# Reading an antibody interface with ferredoxin

The target is ferredoxin: MAKINVKGYGTYTIENGTKLVNALEDHGVDILHRCGGKARCTTCRVEVLAGDLGAMNEMEQALIQSKGLPDNVRLSCQVTVQEDADIVPVMTVQKDGLDPGPRPAE

The starting antibody Fv, numbered sequentially along each chain: VH: QVQLVQSGAEVKKPGASVKVSCKGSGYNFTKHFIHWVRQAPGQRLEWIGEIFPKFSITKYNQKFKGRVTLTVDISASTAYMELSSLRSEDTAVYYCARLGKESDLDIWGQGTLVTVSS VL: DVVMTQSPLSLPVTPGEPASISCRSSQSLQESYDNDGLNWYLQKPGQSPQLLIYGGSNRASGVPDRFSGSGSGTDFTLKISRVEAEDVGVYYCMQDLEFPLTFGQGTKVEIK

This is the structural model for those sequences.
């Protein structure tokens, strides 16, 4: 179990090995994932305020490098929860006025 | 200047394979996806797949499953597309294209005509 | 696969007049940058495709301002405010939100 603090939402206990974007959505965080977690878009990005979301897989690294995203950004659709972290979702239904998109594969 | 230069036209028999090269210059080859797209005579553009050179991460159109392989040689700044078990309907112009950082497929190779004749 | 449907498929035009091309997708193309995963390409006779519009409405570098893209969700339009002789060729819309990437049938623009 890992404790993920989501700024503006709450702190959630999430089972290790769970995909972060899906765990956030299941706890009521309205984070966007417009491409359905296929590493085509960056709407599922979070900023890491503290802690560590672990190593990036190569698909996440490719998209981050292709788009030139900042060092403190992770793609929650490509993150498997392993450790405690403090994060902030960047794009949300409430803030951006978009439907979240298809649920990412588990 | 940014450009993609492809290998020359090929004539193949059914059942053979073809390997088309695409050399990039004038930009950081490792940080841009390379896409492959084909166009049969009188047909729409058809996406084949993509590769991210730094990690050789690929995605393929399922239409070509098992017949297409995308690779890169980073030291030569060159991407390759190999299509096997060629059929006459594979006769097309094959393009490579670069995914732009703040845009889309913004630089295209000149195209490579592959003719499959029986 | 996301089906992209263009109309018209053939568009004879008079130089100096406006032209408009429609593209419809089988599902919403809304994307993360307040843009849609919808792009427009021009393939001039004997040439490779060239990017005109990306993200639904953004002109690519070097593209004249007579080209504009509009629409959202499932319905998109490419407009040429005043057609010039150099604008002849086949125009394609393409979606890049879902794999596989898919193109419309193309709209052949010709000077009449």
């Amino acid at each position: 179990m890992a404790k993920i603090n989501v700024k503006g939402y709450g702190t959630y206990t999430i089972e290790n090995g769970t995909k972060l974007v899906n765990a956030l959505e299941d706890h009521g965080v309205d984070i966007l994932h417009r491409c359905g977690g296929k590493a085509r878009c960056t709407t599922c990005r979070v900023e890491v305020l503290a802690g560590d979301l672990g190593a990036m897989n190569e698909m996440e690294q490719a998209l981050i490098q292709s788009k030139g995203l900042p060092d403190n950004v992770r793609l929650s659709c490509q993150v498997t929860v392993q450790e405690d972290a403090d994060i902030v979702p960047v794009m949300t239904v409430q803030k951006d006025g978009l439907d979240p998109g298809p649920r990412p594969a588990e | 200047q940014v450009q993609l230069v492809q290998s020359g036209a090929e004539v193949k028999k059914p059942g053979a394979s073809v390997k088309v090269s695409c050399k990039g210059s004038g930009y950081n080859f490792t940080k841009h996806f390379i896409h492959w797209v084909r166009q049969a005579p009188g047909q729409r553009l058809e996406w084949i797949g993509e590769i991210f050179p730094k990690f050789s991460i690929t995605k393929y159109n399922q239409k070509f499953k098992g017949r297409v392989t995308l690779t890169v040689d980073i030291s030569a700044s060159t991407a390759y597309m190999e299509l096997s078990s060629l059929r006459s309907e594979d006769t097309a112009v094959y393009y490579c294209a670069r995914l732009g950082k703040e845009s889309d497929l913004d630089i295209w190779g000149q195209g490579t005509l592959v003719t499959v004749s029986s | 696969d996301v089906v992209m449907t263009q109309s018209p498929l053939s568009l004879p035009v008079t130089p100096g007049e406006p032209a408009s091309i429609s593209c419809r997708s089988s599902q919403s193309l809304q994307e993360s940058y307040d843009n849609d995963g919808l792009n427009w390409y021009l393939q001039k006779p004997g040439q490779s495709p060239q990017l005109l519009i990306y993200g639904g409405s953004n002109r690519a570098s070097g593209v004249p301002d007579r080209f504009s893209g509009s629409g959202s969700g499932t319905d998109f339009t490419l407009k040429i405010s005043r057609v010039e002789a150099e604008d002849v060729g086949v125009y394609y819309c393409m979606q890049d939100l879902e794999f596989p990437l898919t193109f419309g049938q193309g709209t052949k623009v010709e000077i009449k």

None of these antibodies has been made or assayed; structures and outcomes alike are computed.

## 1. VH glutamate 50 to tryptophan

VH Glu50 forms a salt bridge with target Arg40. Is the tryptophan variant going to bind worse?

Result: Yes, it is predicted to bind worse. No reliable bound structure emerges, so the new contacts are unknown, but trading a charge partner for a bulky ring is a plausible cause.

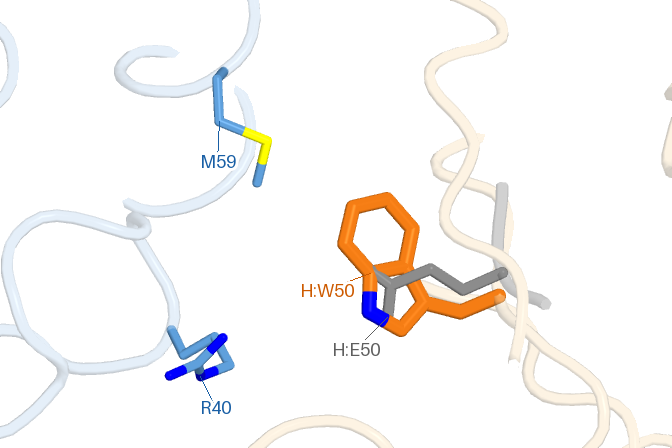
VH glutamate 50 (gray) to tryptophan (orange), with target Arg40 and Met59 (blue). The close-ups each come from a single predicted structure, whose polar contacts are dashed; some don't hold up in repeat predictions, and the text doesn't count them.

## 2. VL serine 32 to isoleucine

VL Ser32 only grazes target Met91. True or false: isoleucine here makes a weaker binder.

Result: True, predicted binding weakens. The complex cannot be modelled with confidence, so a lack of room for the branched side chain is only a guess.

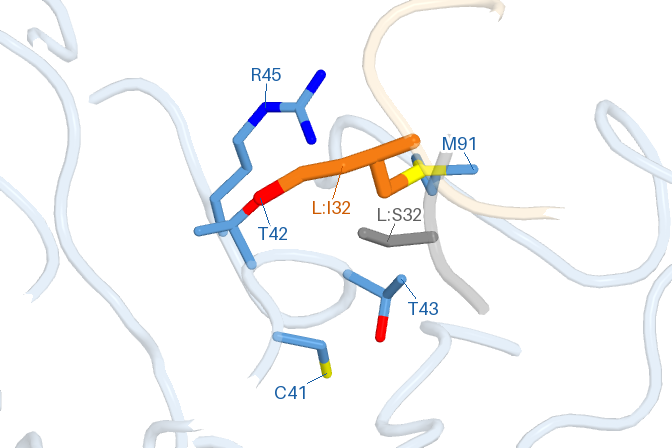
VL serine 32 to isoleucine, with target Cys41, Thr43 and Met91.

## 3. VL glutamine 30 to leucine

VL Gln30 makes a backbone hydrogen bond to target Arg34 and rests against target Leu98. Could leucine boost affinity?

Result: No, predicted binding stays level, and the parent is kept. Both contacts survive, probably because neither needs the side-chain amide.

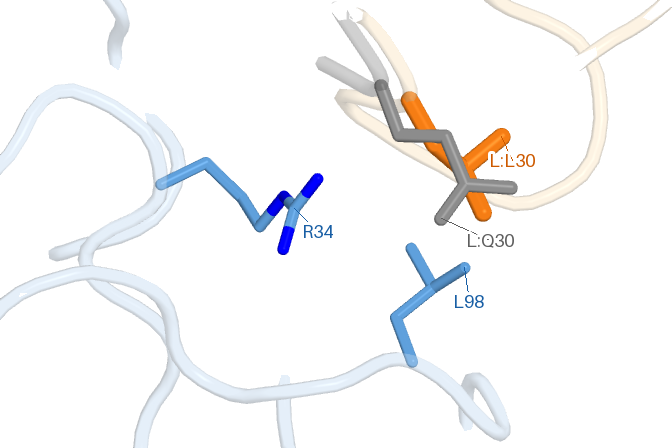
VL glutamine 30 to leucine, with target Arg34 and Leu98.

## 4. VL phenylalanine 99 to aspartate

VL Phe99 lies against target Arg40. Will the aspartate variant bind worse?

Result: No, it is predicted to bind far better, and it becomes the parent. Asp99 forms a salt bridge with Arg40, suggesting that this arginine prefers a second acidic partner to a ring. Elsewhere, VH Lys59 gains a hydrogen bond to the target's Ala39 backbone and VH Phe33 and Phe52 extend their packing, while VL Asp96 loses its backbone bond to Arg40.

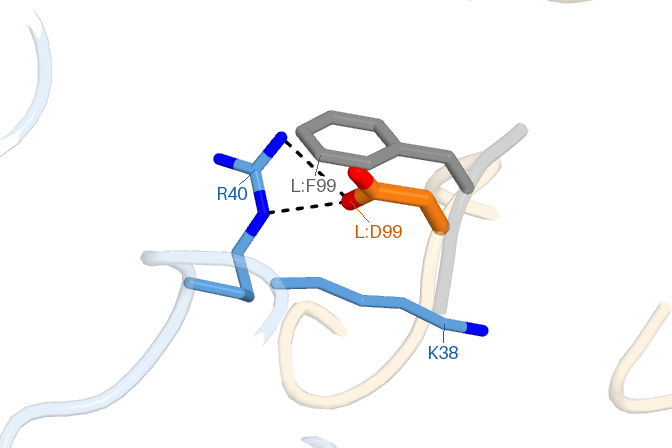
VL phenylalanine 99 to aspartate, with target Lys38 and Arg40.

## 5. VH lysine 101 to tyrosine

VH Lys101, in CDR-H3, brushes target Gln65, Ser66 and Lys67. True or false: tyrosine weakens binding.

Result: True, the computed binding is weaker. Tyr101 settles against target Lys67 and Gly68, but VH Phe52 loses target Gln65. The new packing may come at a neighbor's expense.

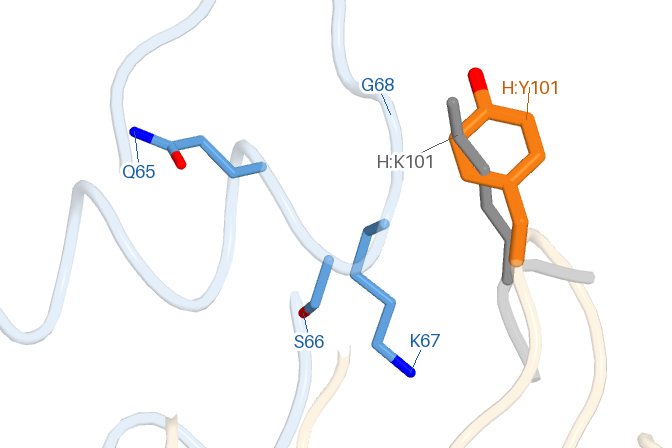
VH lysine 101 to tyrosine, with target Gln65 through Gly68.

## 6. VH phenylalanine 33 to leucine

VH Phe33, in CDR-H1, covers Ala62 and Ser66 on a target helix. Could leucine raise affinity?

Result: No, predicted binding falls sharply. Leu33 holds only Ser66, and three CDR-H2 contacts with the helix disappear, although CDR-L1 gains hydrogen bonds. The broad ring probably helps seat VH on the helix.

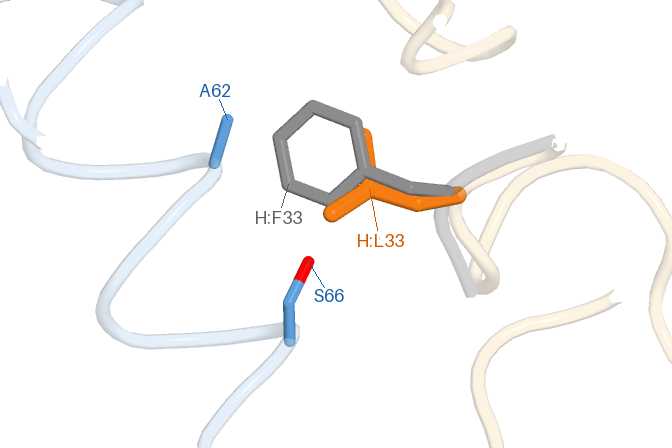
VH phenylalanine 33 to leucine, with target Ala62 and Ser66.

## 7. VH lysine 59 to alanine

VH Lys59 hydrogen-bonds to the target backbone at Lys38 and Ala39 and touches target Met59, but sits near the like charge of target Arg40. Is the alanine variant going to bind worse?

Result: Yes, far worse in the prediction. Ala59 makes no lasting contact, and VH Phe52 and Lys54 lose helix contacts. Lysine's reach and hydrogen bonds apparently outweigh any repulsion.

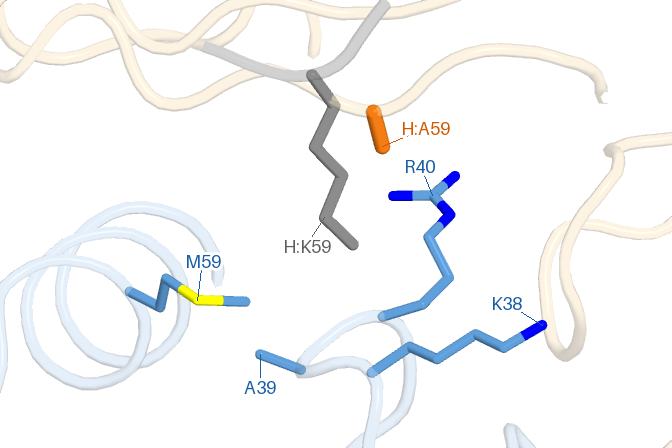
VH lysine 59 to alanine, with target Lys38, Ala39, Arg40 and Met59.

## 8. VH isoleucine 57 to arginine

VH Ile57, in CDR-H2, leans on target Glu58 and Met59. True or false: arginine makes a weaker binder.

Result: False; predicted binding barely shifts, and the parent stands. Arg57 keeps both contacts and adds target Ala62, but forms no salt bridge with Glu58.

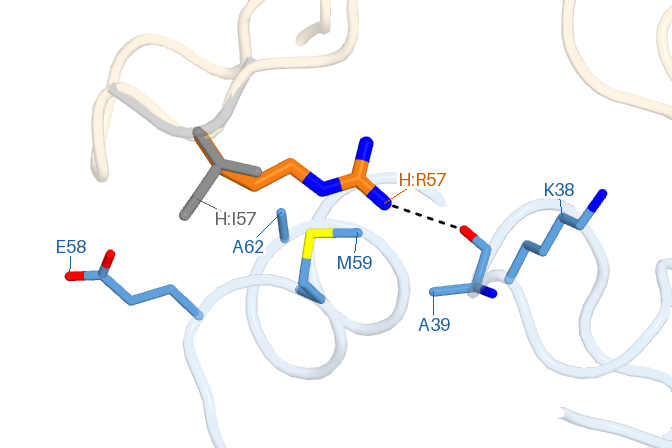
VH isoleucine 57 to arginine, with target Glu58, Met59 and Ala62.

## 9. VH isoleucine 57 to lysine

The parent still has VH Ile57 against target Glu58 and Met59. Could lysine strengthen binding?

Result: No, binding is expected to stay level. Lys57 touches the same pair. Perhaps the hydrocarbon portion of any of these three side chains is enough.

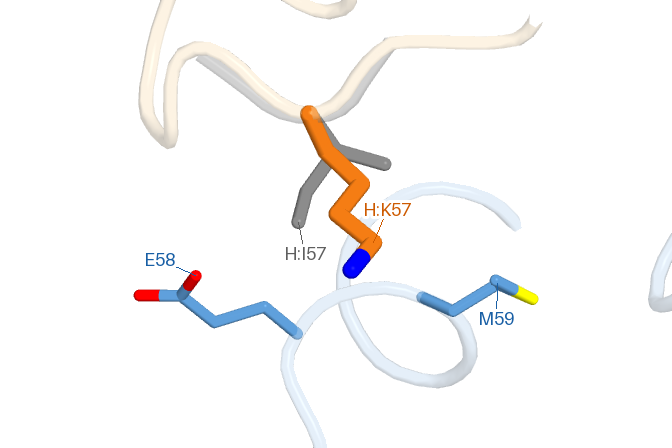
VH isoleucine 57 to lysine, with target Glu58 and Met59.

## 10. VL tyrosine 33 to proline

VL Tyr33, in CDR-L1, scarcely reaches target Leu98. Will the proline variant bind worse?

Result: No, it is predicted to bind better, and the change is carried forward. Pro33 fits against target Asp96. Proline restricts the backbone, so it may also steady the loop in a useful shape.

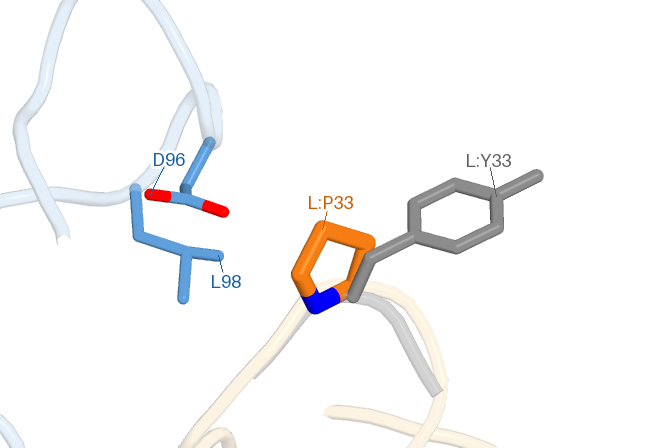
VL tyrosine 33 to proline, with target Asp96 and Leu98.

## 11. VL glutamate 98 to phenylalanine

VL Glu98, in CDR-L3, forms a salt bridge with target Lys38. True or false: phenylalanine weakens binding.

Result: False, modelled binding strengthens, and this becomes the parent. Phe98 meets target Cys35 and Pro102, VL Leu97 gains target Cys41, and VL Ser28 adds a backbone hydrogen bond to target Arg34. Covering this nonpolar patch seems worth more than a salt bridge that must compete with water.

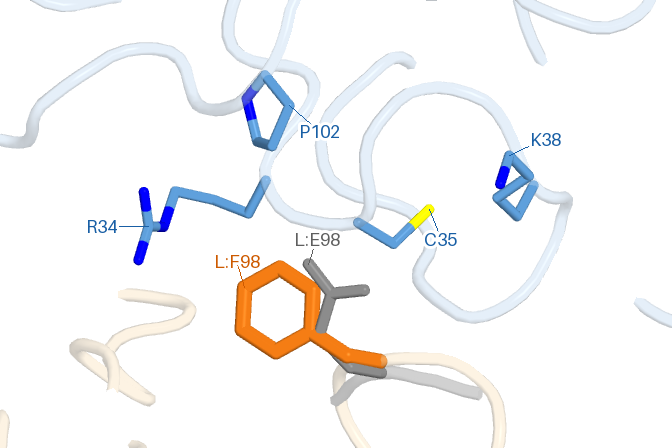
VL glutamate 98 to phenylalanine, with target Cys35, Lys38 and Pro102.

## 12. VL glutamate 31 to tyrosine

VL Glu31 skims target Arg34, Cys41, Thr43, Met91 and Leu98. Could tyrosine boost affinity?

Result: No, computed affinity is about the same, and the parent stays. Tyr31 lies against Arg34, but that contact appears to bring little net benefit.

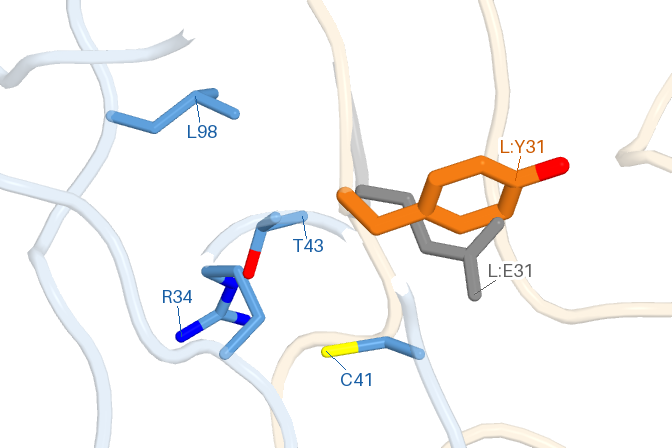
VL glutamate 31 to tyrosine, with target Arg34, Cys41, Thr43 and Leu98.

## 13. VH lysine 59 to serine

In this parent, VH Lys59 bonds to the target's Lys38 backbone and touches target Met59, still near target Arg40. Is the serine variant going to bind worse?

Result: Yes, the prediction is worse. Ser59 makes only glancing contact with Arg40 and Met59. Serine can donate a hydrogen bond but, like alanine, seems too short.

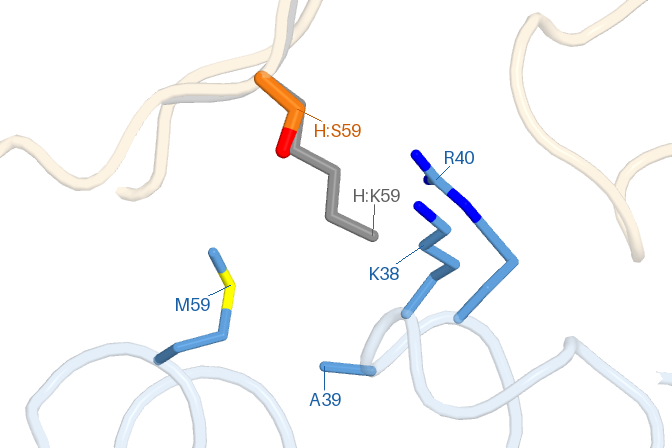
VH lysine 59 to serine, with target Lys38, Arg40 and Met59.

## 14. VL leucine 97 to tyrosine

VL Leu97 nestles among the target loop residues Arg34, Cys35 and Cys41. True or false: tyrosine makes a weaker binder.

Result: True, it is predicted to be much weaker. Tyr97 keeps Arg34 and Cys41, but both it and VL Phe98 lose Cys35. The larger ring probably fits this spot poorly.

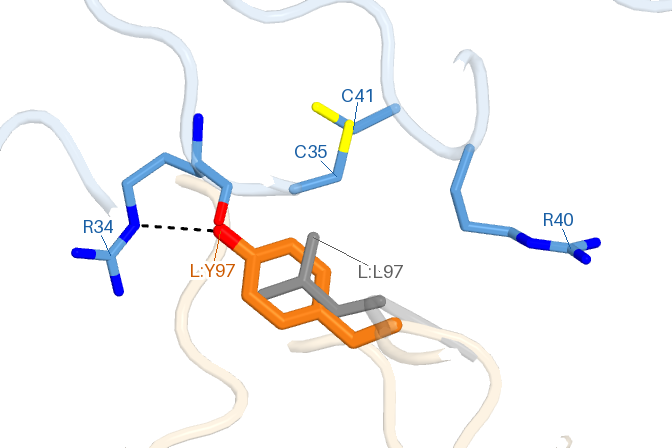
VL leucine 97 to tyrosine, with target Arg34, Cys35 and Cys41.

## 15. VH phenylalanine 52 to isoleucine

VH Phe52 spans Ala62, Gln65 and Ser66 on the target helix. Could isoleucine improve binding?

Result: No, predicted binding drops. Ile52 touches target Met59 and Ala62, and VH Lys54 and Phe55 both lose Gln65, although VH Glu102 gains contacts. A flat ring likely covers this helix face better than a branched chain.

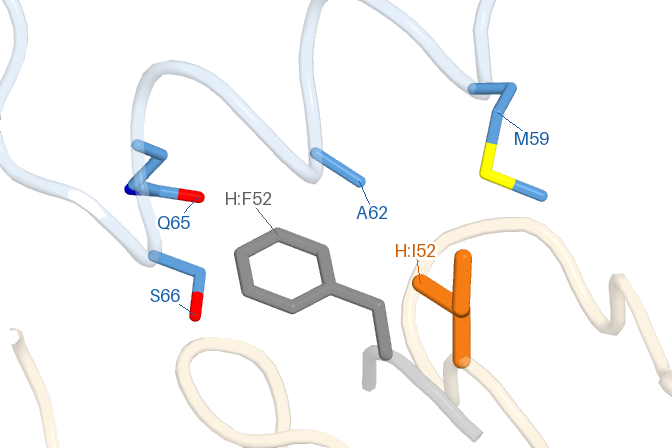
VH phenylalanine 52 to isoleucine, with target Met59, Ala62, Gln65 and Ser66.

## 16. VH phenylalanine 55 to tyrosine

VH Phe55 lies along target Glu58, Gln61, Ala62 and Gln65. Will the tyrosine variant bind worse?

Result: No, it is predicted to bind about equally, and the parent is retained. Tyr55 keeps the packing and adds hydrogen bonds to both glutamines, which may merely replace bonds to water.

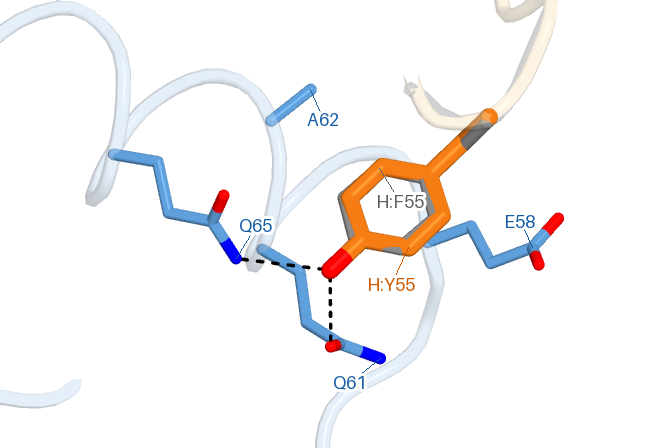
VH phenylalanine 55 to tyrosine, with target Glu58, Gln61, Ala62 and Gln65.

## 17. VL leucine 97 to glutamate

VL Leu97 sits against target Arg34, Cys35 and Cys41. True or false: glutamate weakens binding.

Result: True, predicted binding is far weaker. Glu97 keeps only Cys41 and forms no salt bridge with Arg34, while CDR-H2 loses three helix contacts. Together with the tyrosine result, this suggests a site suited to a medium-sized nonpolar side chain.

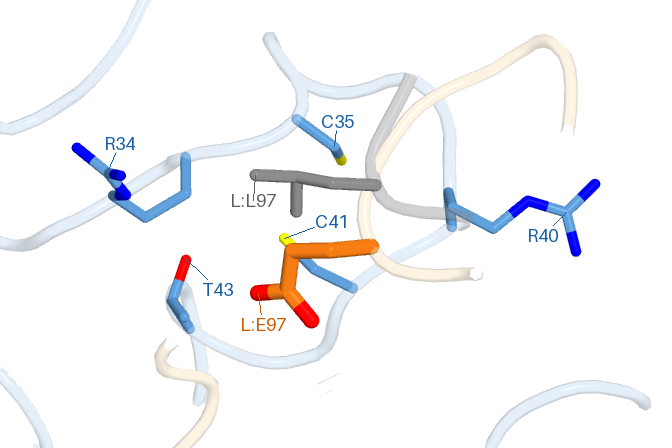
VL leucine 97 to glutamate, with target Arg34, Cys35 and Cys41.

## What ferredoxin wants from a binder

The best design, predicted to bind far better than the start, combines VL phenylalanine 99 to aspartate, VL tyrosine 33 to proline and VL glutamate 98 to phenylalanine.

Its sequence: VH: QVQLVQSGAEVKKPGASVKVSCKGSGYNFTKHFIHWVRQAPGQRLEWIGEIFPKFSITKYNQKFKGRVTLTVDISASTAYMELSSLRSEDTAVYYCARLGKESDLDIWGQGTLVTVSS VL: DVVMTQSPLSLPVTPGEPASISCRSSQSLQESPDNDGLNWYLQKPGQSPQLLIYGGSNRASGVPDRFSGSGSGTDFTLKISRVEAEDVGVYYCMQDLFDPLTFGQGTKVEIK

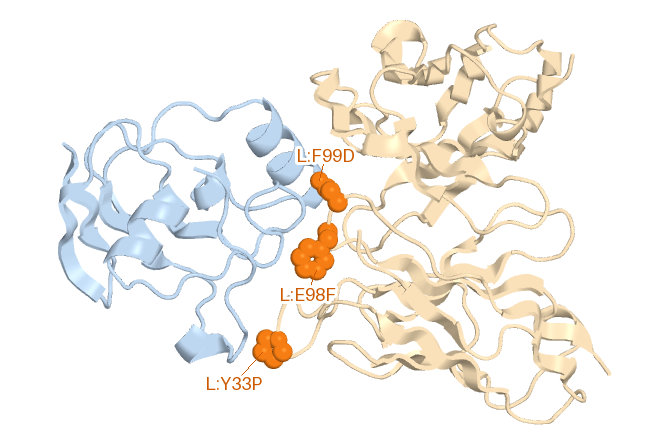
The final complex, with ferredoxin pale blue, the antibody pale orange and the changed side chains as orange spheres.

Against the target's loops, the predictions favor acidic residues at VH 50 and VL 99 to pair with target Arg40, and a long lysine at VH 59 to reach the nearby backbone. Around target Cys35 and Cys41 they favor nonpolar packing, with leucine at VL 97 and phenylalanine at VL 98. Proline suits VL 33, beside target Asp96.

Along the target helix bearing Ala62 and Ser66, they favor aromatic rings at VH 33 and 52. Either phenylalanine or tyrosine serves at VH 55, and VH 57, VL 30 and VL 31 tolerate the alternatives tried.

The predictions argue against shortening VH Lys59, swapping VH Phe33 or Phe52 for aliphatic side chains, and putting a large ring or a negative charge at VL 97. They also disfavor tryptophan at VH 50, tyrosine at VH 101 and isoleucine at VL 32.